The surface that this nanobody covered lay on a protein phosphatase from Fibrobacter: a helix ending in a run of aromatic side chains, the loop after it, and parts of the neighbouring helices and the chain's tail. Every structure and binding outcome I will describe was a computer prediction, with nothing measured.

Here is the target: MTLKNFSWVLPGKLAGSDIPGRYSSEPDDVRSDLQKMQSEGIAYLVSLEKPEGPIEEICTELGIEWNYFPIQDFKVPENGEKFLALIKQIITAFESGKPVCIHCYAGIGRTGLVLSCVFGYYFSLKASSAIAAVRRNRAALDTPEQECFVKDFLSSYEY

And here is the starting nanobody, numbered straight along its chain: QVQLQESGGGLVQAGGSLRLSCAASGSISGASALGWYRQAPGKLRELVAAILSDGLTLYADSVKGRFTISRDNAKNTVYLQMNSLKAEDTAVYYCNALFYRGGRRYKYWGQGTQVTVSS

The two are predicted to dock like this:
């Protein structure tokens, strides 16, 4: 079984996907999904929603560092300082040779929010440019509130 | 530390073309982004075009299809080809280089070159 919605936004550095085990939560199927990420070179996984099964144990076995940063479905991050720290952790990871994958459930709304913020922060872009760049490679963002969050976040760090 | 110097500005008739160059004192191959910004009198500085480390190019809507950004890493130079110039393109044009190192963003700016488009 392979991930259905995996793609690079920044080749070799930053990717998005749907949740590992989306179509089967059996441990071997979750492992197979994570092995697909490993085969793409992913060494750092950010889960915005916790996958079922022994995700942390499997990631450890595969040499993937696992970071759990919960964002409620259809919502936005609640703590701006913790969210900025996450963005910086993601950039530090892929700049140190650990390609990063971000996922939520479908890999669109919350994943698109985080990907847009990472891309815009890293390249010092306005939200419209960052969102457009992410959307060249994958569907991103589910709600106007998520789009507004990206705009507000990047406006705070444009300088 | 990188120093940037723009050249190629000047006075040009509407409908004409100019090519701006930005020479860098150090390597630009490691830049996260290279860009051209412009500032007209009484207006905020705005992004005109950028080329990202992954090769993606971005353009302001007002210049899309008329301007082309490019880079030559061997010459440490960034270019902006400006075609079909309009009076509203009149501005000081600034070159910009962005690096991400050690968890910090470093932005370097040139001193600017004036572009004046007359009718």
């Amino acid at each position: 079984m392979t991930l259905k919605n995996f793609s690079w936004v920044l080749p070799g550095k930053l990717a998005g996907s749907d949740i590992p085990g989306r179509y089967s939560s059996e441990p071997d199927d979750v492992r197979s999904d994570l092995q697909k990420m490993q085969s793409e070179g992913i060494a750092y996984l950010v889960s915005l929603e916790k996958p079922e099964g022994p995700i942390e144990e499997i990631c450890t076995e595969l040499g993937i560092e696992w970071n759990y940063f919960p964002i409620q479905d259809f919502k936005v991050p609640e703590n701006g300082e913790k969210f900025l720290a996450l963005i910086k952790q993601i950039i530090t990871a892929f700049e140190s040779g650990k390609p990063v994958c971000i996922h939520c459930y479908a890999g669109i709304g919350r994943t698109g929010l985080v990907l847009s913020c990472v891309f815009g922060y890293y390249f010092s872009l306005k939200a419209s440019s960052a969102i457009a760049a992410v959307r060249r490679n994958r569907a991103a963002l589910d709600t106007p509130e998520q789009e507004c969050f990206v705009k507000d976040f990047l406006s705070s760090y444009e300088y | 530390q990188v120093q940037l110097q723009e050249s190629g500005g000047g006075l040009v008739q509407a409908g004409g073309s100019l090519r701006l160059s930005c020479a860098a004192s150090g390597s630009i191959s490691g830049a996260s982004a290279l860009g051209w910004y412009r500032q007209a009198p009484g207006k905020l500085r705005e992004l005109v075009a950028a080329i990202l480390s992954d090769g993606l190019t971005l353009y302001a809507d007002s210049v899309k299809g008329r301007f082309t950004i490019s880079r030559d890493n061997a010459k440490n130079t960034v270019y902006l080809q400006m075609n079909s110039l309009k009076a509203e393109d009149t501005a000081v044009y600034y070159c910009n280089a962005l690096f991400y190192r050690g968890g910090r963003r470093y932005k370097y700016w040139g001193q600017g070159t004036q572009v004046t488009v007359s009718s």

At the outset, the binder's CDR1 and CDR2 met target Leu10, Phe119, Tyr122, Phe123, Leu125 and Arg136, while CDR3 reached from Ile91 to the tail. A script chose the edits, applying them to the best design so far, which I will call the baseline.

We begin with L98A, in CDR3, for which the predicted change in binding was a large decrease. The binder's Leu98 had rested against target Phe123, and with alanine there was no reliable pose. Shortening the side chain may have removed support that this version of the binder needed.

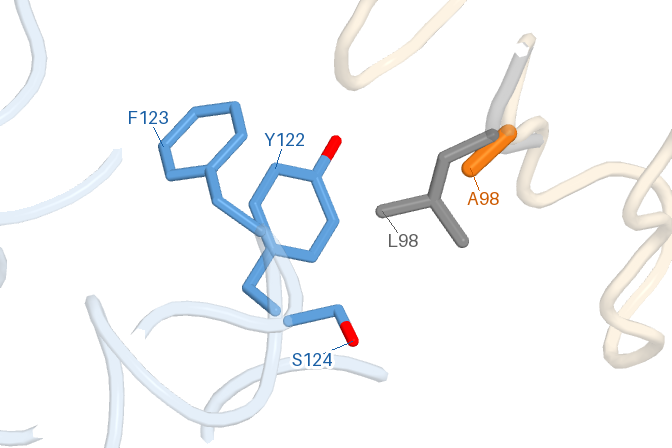
L98A beside target Tyr122, Phe123 and Ser124, with the old side chain gray, the new one orange and the target blue. The close-ups each come from a single predicted structure, whose polar contacts are dashed; a bond that most other predictions lack is treated as absent in the text.

When L52F and L58K were introduced in CDR2, the computed verdict was severe impairment. Binder Leu52 had nestled against target Phe119 and Phe123, and Leu58 against target Leu125; afterwards the complex could not be placed with confidence. A bulkier ring or a charge could each disturb such hydrophobic packing, so neither edit could be singled out.

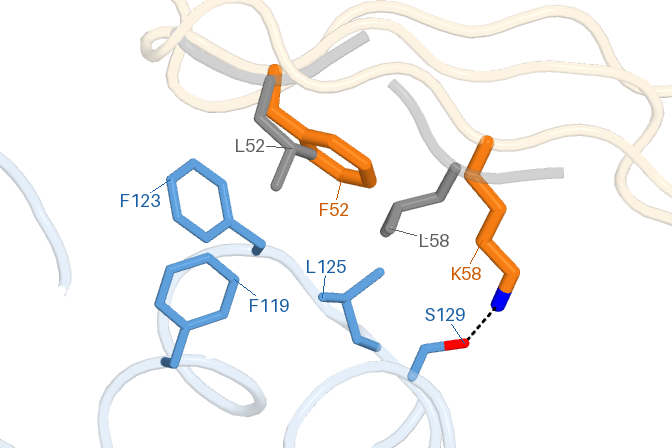
L52F and L58K with target Phe119, Phe123, Leu125 and Ser129.

With L98Y, predicted binding suffered badly. Tyrosine replaced the leucine that lay against target Phe123, and no dependable pose emerged. Perhaps the ring was too large, though the starting design had now tolerated neither a bigger nor a smaller residue here.

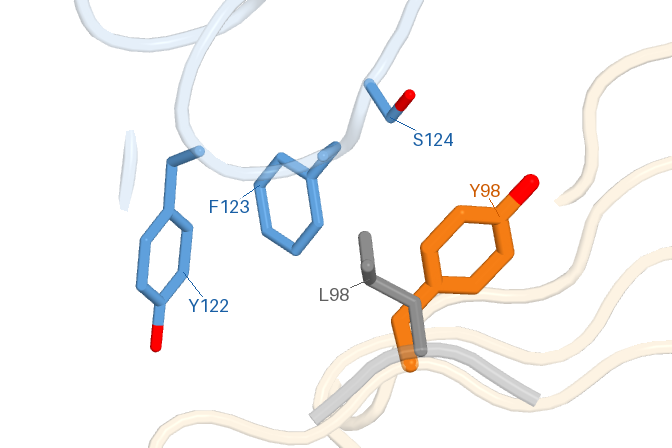
L98Y with target Tyr122, Phe123 and Ser124.

Giving the binder K107T, in CDR3, resulted in a predicted loss of binding. Its Lys107 had hydrogen-bonded to target Ser124 and the backbone of Glu158, and leaned on Tyr159. Threonine left the pose uncertain, possibly because so short a side chain could not span those partners.

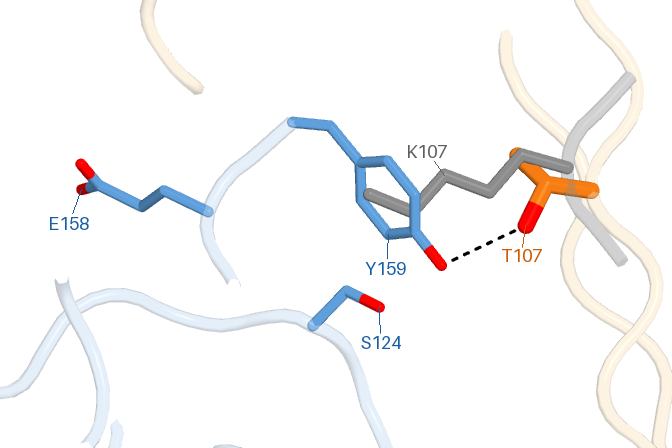
K107T with target Ser124, Glu158 and Tyr159.

For S32T in CDR1 together with R101I in CDR3, the predicted change was an increase in binding. Binder Ser32 had touched target Tyr122, and threonine, with its extra methyl group, reached Phe123 as well. Position 101 made no lasting contact either way. The added packing was a plausible explanation, but the edits were never separated, and both entered the baseline.

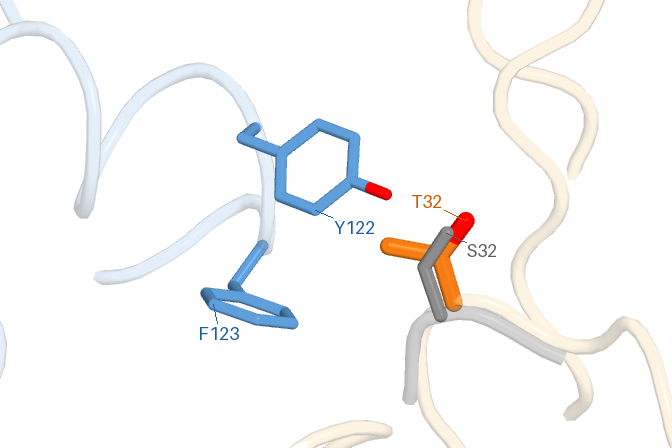
S32T with target Tyr122 and Phe123.

Once T32D was introduced, the verdict was a steep fall in expected binding. The binder's threonine had sat against target Tyr122 and Phe123, whereas aspartate gave no trustworthy pose. A carboxylate is costly to bury against aromatic rings, and the target's nearby Glu95 may also have repelled it.

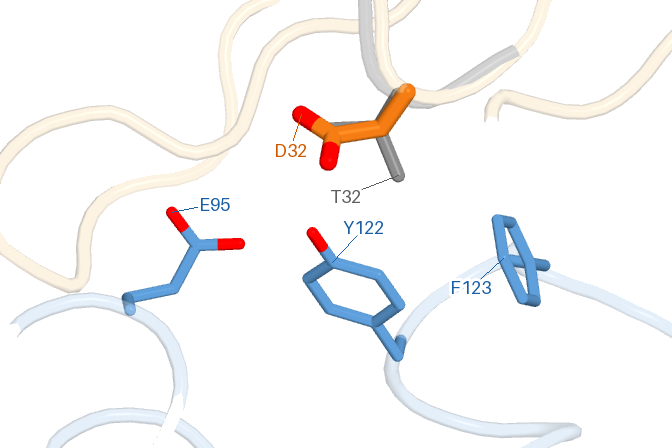
T32D with target Glu95, Tyr122 and Phe123.

The next round returned to L98A, now alongside Thr32 and Ile101, and predicted binding improved. Where leucine had pressed on target Phe123, alanine only grazed it and Ser124. Elsewhere, binder Thr32 gained a hydrogen bond to the backbone of target Tyr122, the backbone of framework Arg45 bonded to target Lys126, and Lys107 settled against target Ser124. In exchange, Thr32 lost target Phe123, Leu56 lost target Arg136, and Arg105 lost its bond to the target's Tyr121 backbone.

The smaller residue seemed to let the binder reseat itself. The same edit had been harmful earlier, so its value depended on its companions. Ala98 joined the baseline.

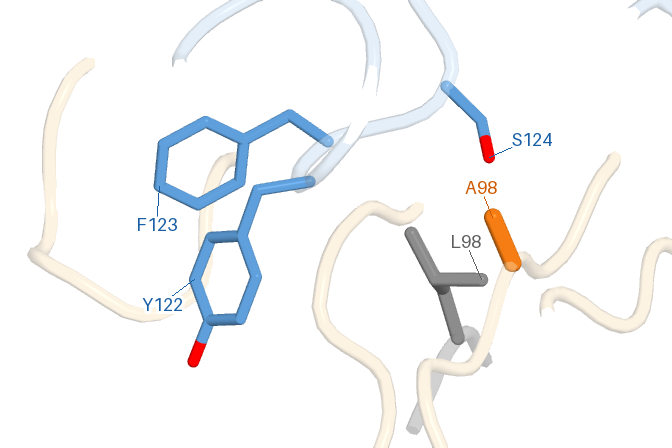
L98A with target Tyr122, Phe123 and Ser124.

Taking on L52R and Y100R brought a heavy loss of modelled binding. Binder Leu52 had covered target Phe119 and Phe123, and Tyr100, in CDR3, had lain across target Ile91, Tyr121 and Tyr122. With two arginines no convincing pose remained. Both placed a charge on a largely nonpolar surface, and either could have been responsible.

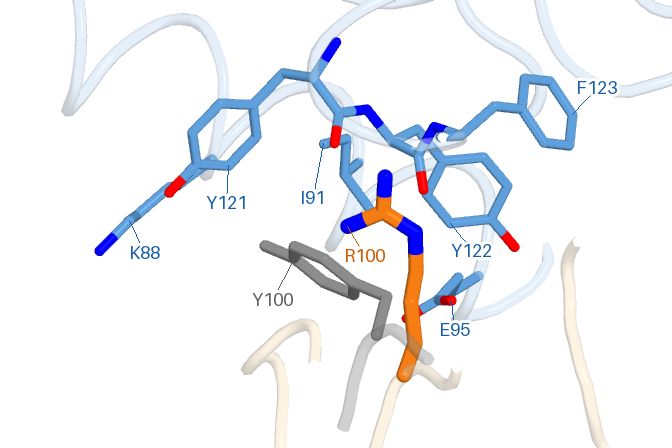
Y100R with target Lys88, Ile91, Glu95, Tyr121, Tyr122 and Phe123.

For S53K in CDR2 with K107Q, the computed change in binding was an increase. Binder Ser53 had just brushed target Phe123, and lysine lightly touched Glu95 and Tyr122 too. Gln107 kept the packing on target Ser124, while Thr32 regained target Phe123. Lysine may have complemented the acidic Glu95, and glutamine retained more reach than threonine had, but the credit could not be divided. Both were carried forward.

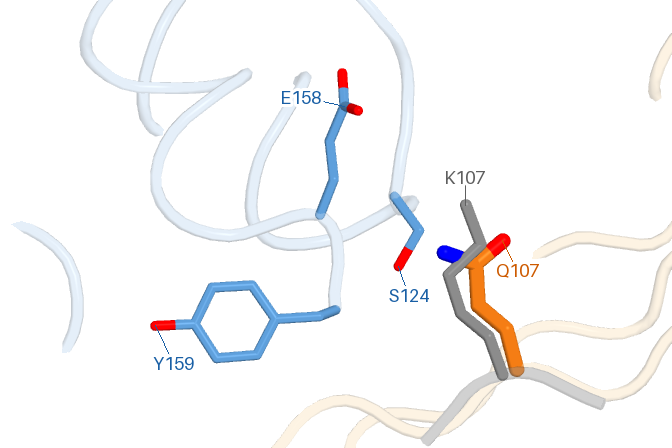
K107Q with target Ser124, Glu158 and Tyr159.

When Y100F was introduced, the predicted verdict was strong impairment. Yet the binder's phenylalanine lay on target Ile91, Tyr121 and Tyr122, just as tyrosine had. Only the hydroxyl had gone, so it apparently mattered, although the contacts did not show why.

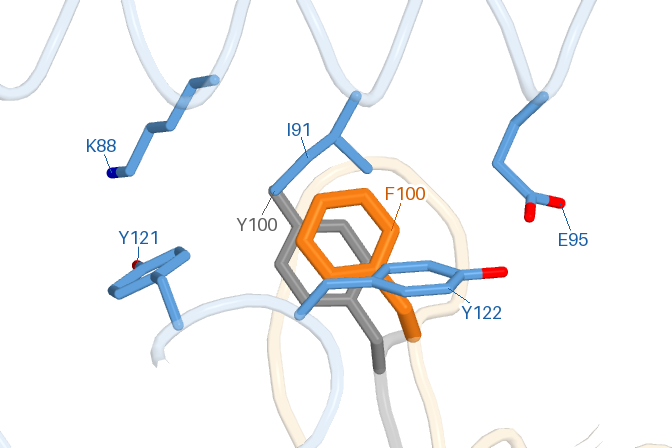
Y100F with target Lys88, Ile91, Glu95, Tyr121 and Tyr122.

As for T57D in CDR2 and R105Y in CDR3, expected binding suffered greatly. The backbone of binder Thr57 had hydrogen-bonded to target Arg136. Arg105 had lain along target Tyr121 and Tyr157 and bonded to the latter's backbone. The variant had no credible pose. Tyrosine could not reproduce arginine's flexible reach and charge, though the aspartate might equally have been the cause.

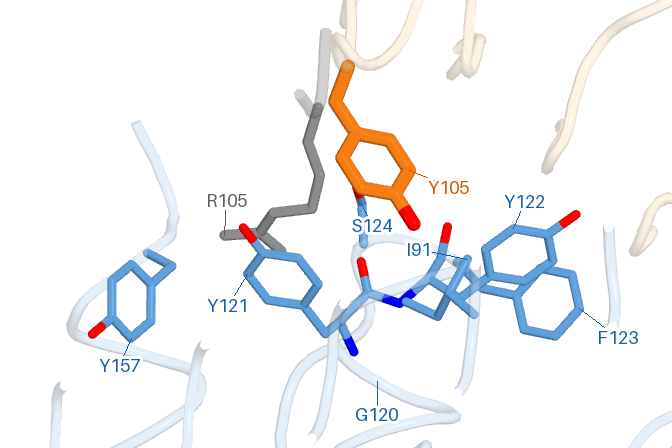
R105Y with target Ile91, Gly120, Tyr121, Tyr122, Phe123, Ser124 and Tyr157.

Adopting L52W and Q107T led to a large predicted loss of binding, and the pose moved. Binder Trp52 gave up leucine's contact with target Phe119, kept Phe123, and picked up Leu10, Lys13 and Tyr122, hydrogen-bonding to the last. Thr107 only skimmed target Ser124, where glutamine had packed, and Tyr159.

Binder Tyr37 now engaged target Phe123, while Thr32 left Tyr122 and Phe123 for Glu95. The bulky tryptophan may have pushed the binder aside, but threonine at 107 had also done poorly alone. New contacts, you will notice, did not guarantee a better prediction.

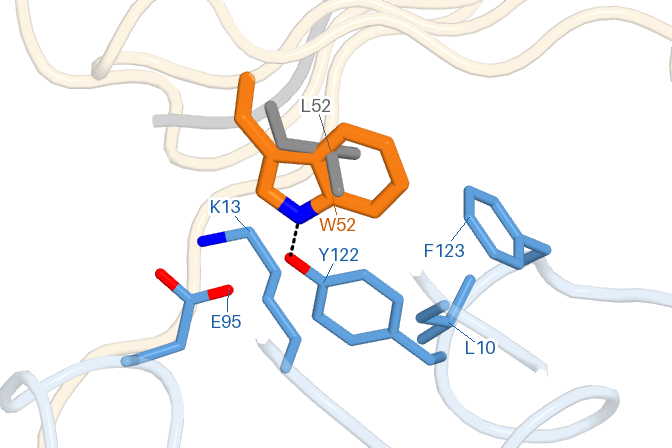
L52W with target Leu10, Lys13, Glu95, Tyr122 and Phe123.

For A33G in CDR1 and L56E in CDR2, the modelled change was a sharp decrease in binding. Binder Ala33 had rested on target Phe123, and Leu56 had made glancing contact with target Val9 and Leu10. No secure pose was found afterwards. Glycine removed a methyl group and glutamate brought charge to a greasy edge; either might have hurt.

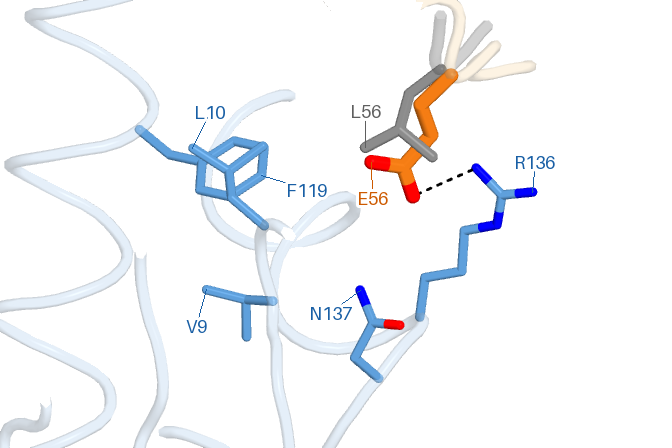
L56E with target Val9, Leu10, Phe119, Arg136 and Asn137.

With Y100D and R105E introduced, the verdict was greatly impaired binding in the prediction, and no firm pose. The binder's Tyr100 and Arg105 had together covered target Ile91, Tyr121, Tyr122 and Tyr157. Two shorter, acidic side chains were presumably poor partners for that surface, and glutamate could not donate arginine's hydrogen bond.

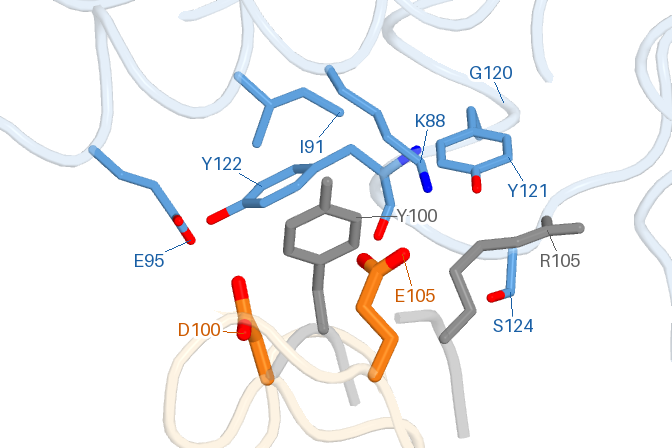
Y100D and R105E with target Lys88, Ile91, Glu95, Gly120, Tyr121, Tyr122 and Ser124.

In the case of G103D, in CDR3, computed binding suffered. The backbone of binder Gly103 had hydrogen-bonded to target Lys88, which aspartate scarcely touched despite its opposite charge. The pose shifted: binder Tyr37 met target Phe123 and Leu125, Thr32 and Ala33 lost Phe123, and Thr32 traded its bond to Tyr122 for contact with Glu95. Glycine may have allowed a loop shape that aspartate disfavored.

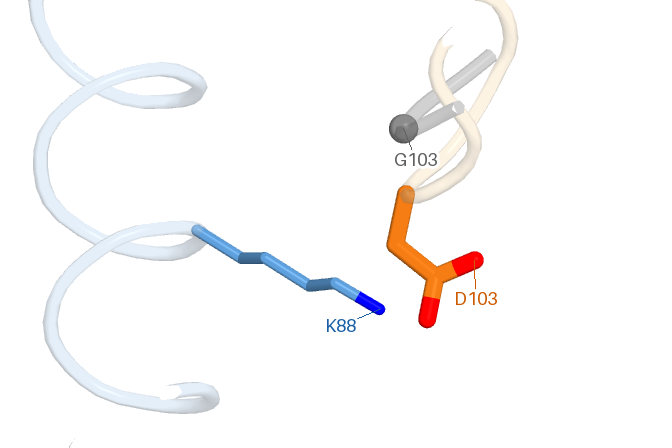
G103D with target Lys88.

Giving the binder L56T and T57K produced a major loss of predicted binding. Its residue 56 slid from light contact with target Val9 and Leu10 to a faint touch on Pro11, and Lys57 lost threonine's backbone bond to target Arg136. Again the binder moved, with Tyr37 meeting target Phe123 and Leu125, and Thr32 leaving the aromatic rings for Glu95. Repulsion between lysine and Arg136 was one possibility, and lost hydrophobic contact at 56 another.

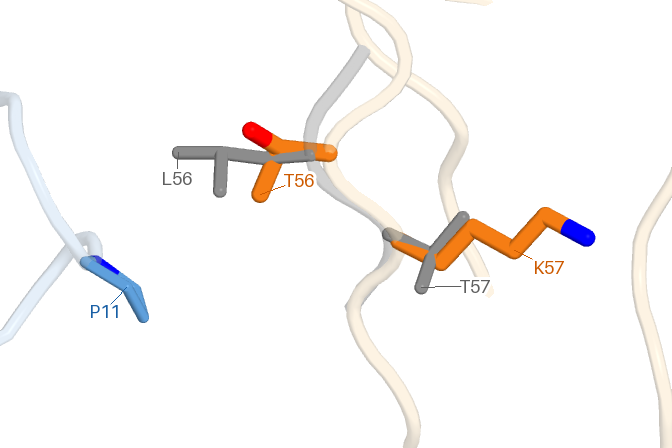
L56T and T57K with target Pro11.

That left the design carrying S32T, S53K, L98A, R101I and K107Q as the overall best, with a confidently modelled interface and much better predicted binding than the start.

Here is its sequence: QVQLQESGGGLVQAGGSLRLSCAASGSISGATALGWYRQAPGKLRELVAAILKDGLTLYADSVKGRFTISRDNAKNTVYLQMNSLKAEDTAVYYCNAAFYIGGRRYQYWGQGTQVTVSS

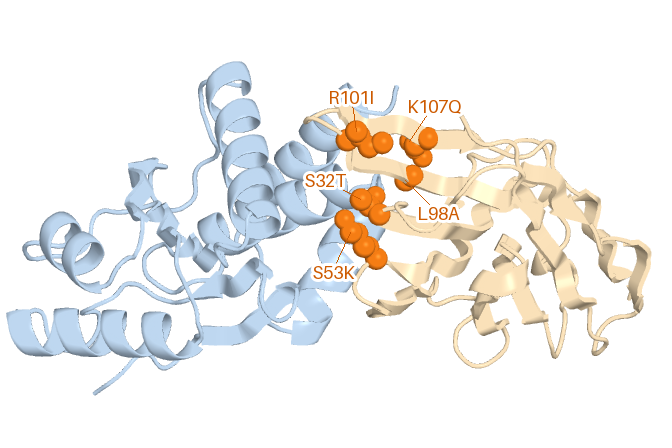
The whole final complex, with the target pale blue, the binder pale orange and the side chains changed from the start as orange spheres.

So what did this target want? The predictions favored close, uncharged packing around its Phe119, Tyr122 and Phe123, supplied by the binder's Thr32, Ala33 and medium-sized Leu52, with Leu58 on target Leu125. They favored tyrosine at 100, hydroxyl included, across target Ile91, Tyr121 and Tyr122, and a long hydrogen-bond donor, Arg105, beside target Tyr121 and Tyr157. Around the rim, the binder's backbone at Arg45, Thr57 and Gly103 bonded to target Lys126, Arg136 and Lys88, respectively. Glutamine suited 107, paired with lysine at 53, and alanine suited 98 only once Thr32 and Ile101 were present.

The predictions went against aspartate at 32 or 103, phenylalanine at 100, and threonine at 107. Larger or charged residues at 52, and replacements at 33, 56, 57, 58 or 105, also fared badly, though always in pairs. Above all, they favored keeping the binder seated on the target's Tyr122 and Phe123, even over poses that offered new contacts elsewhere.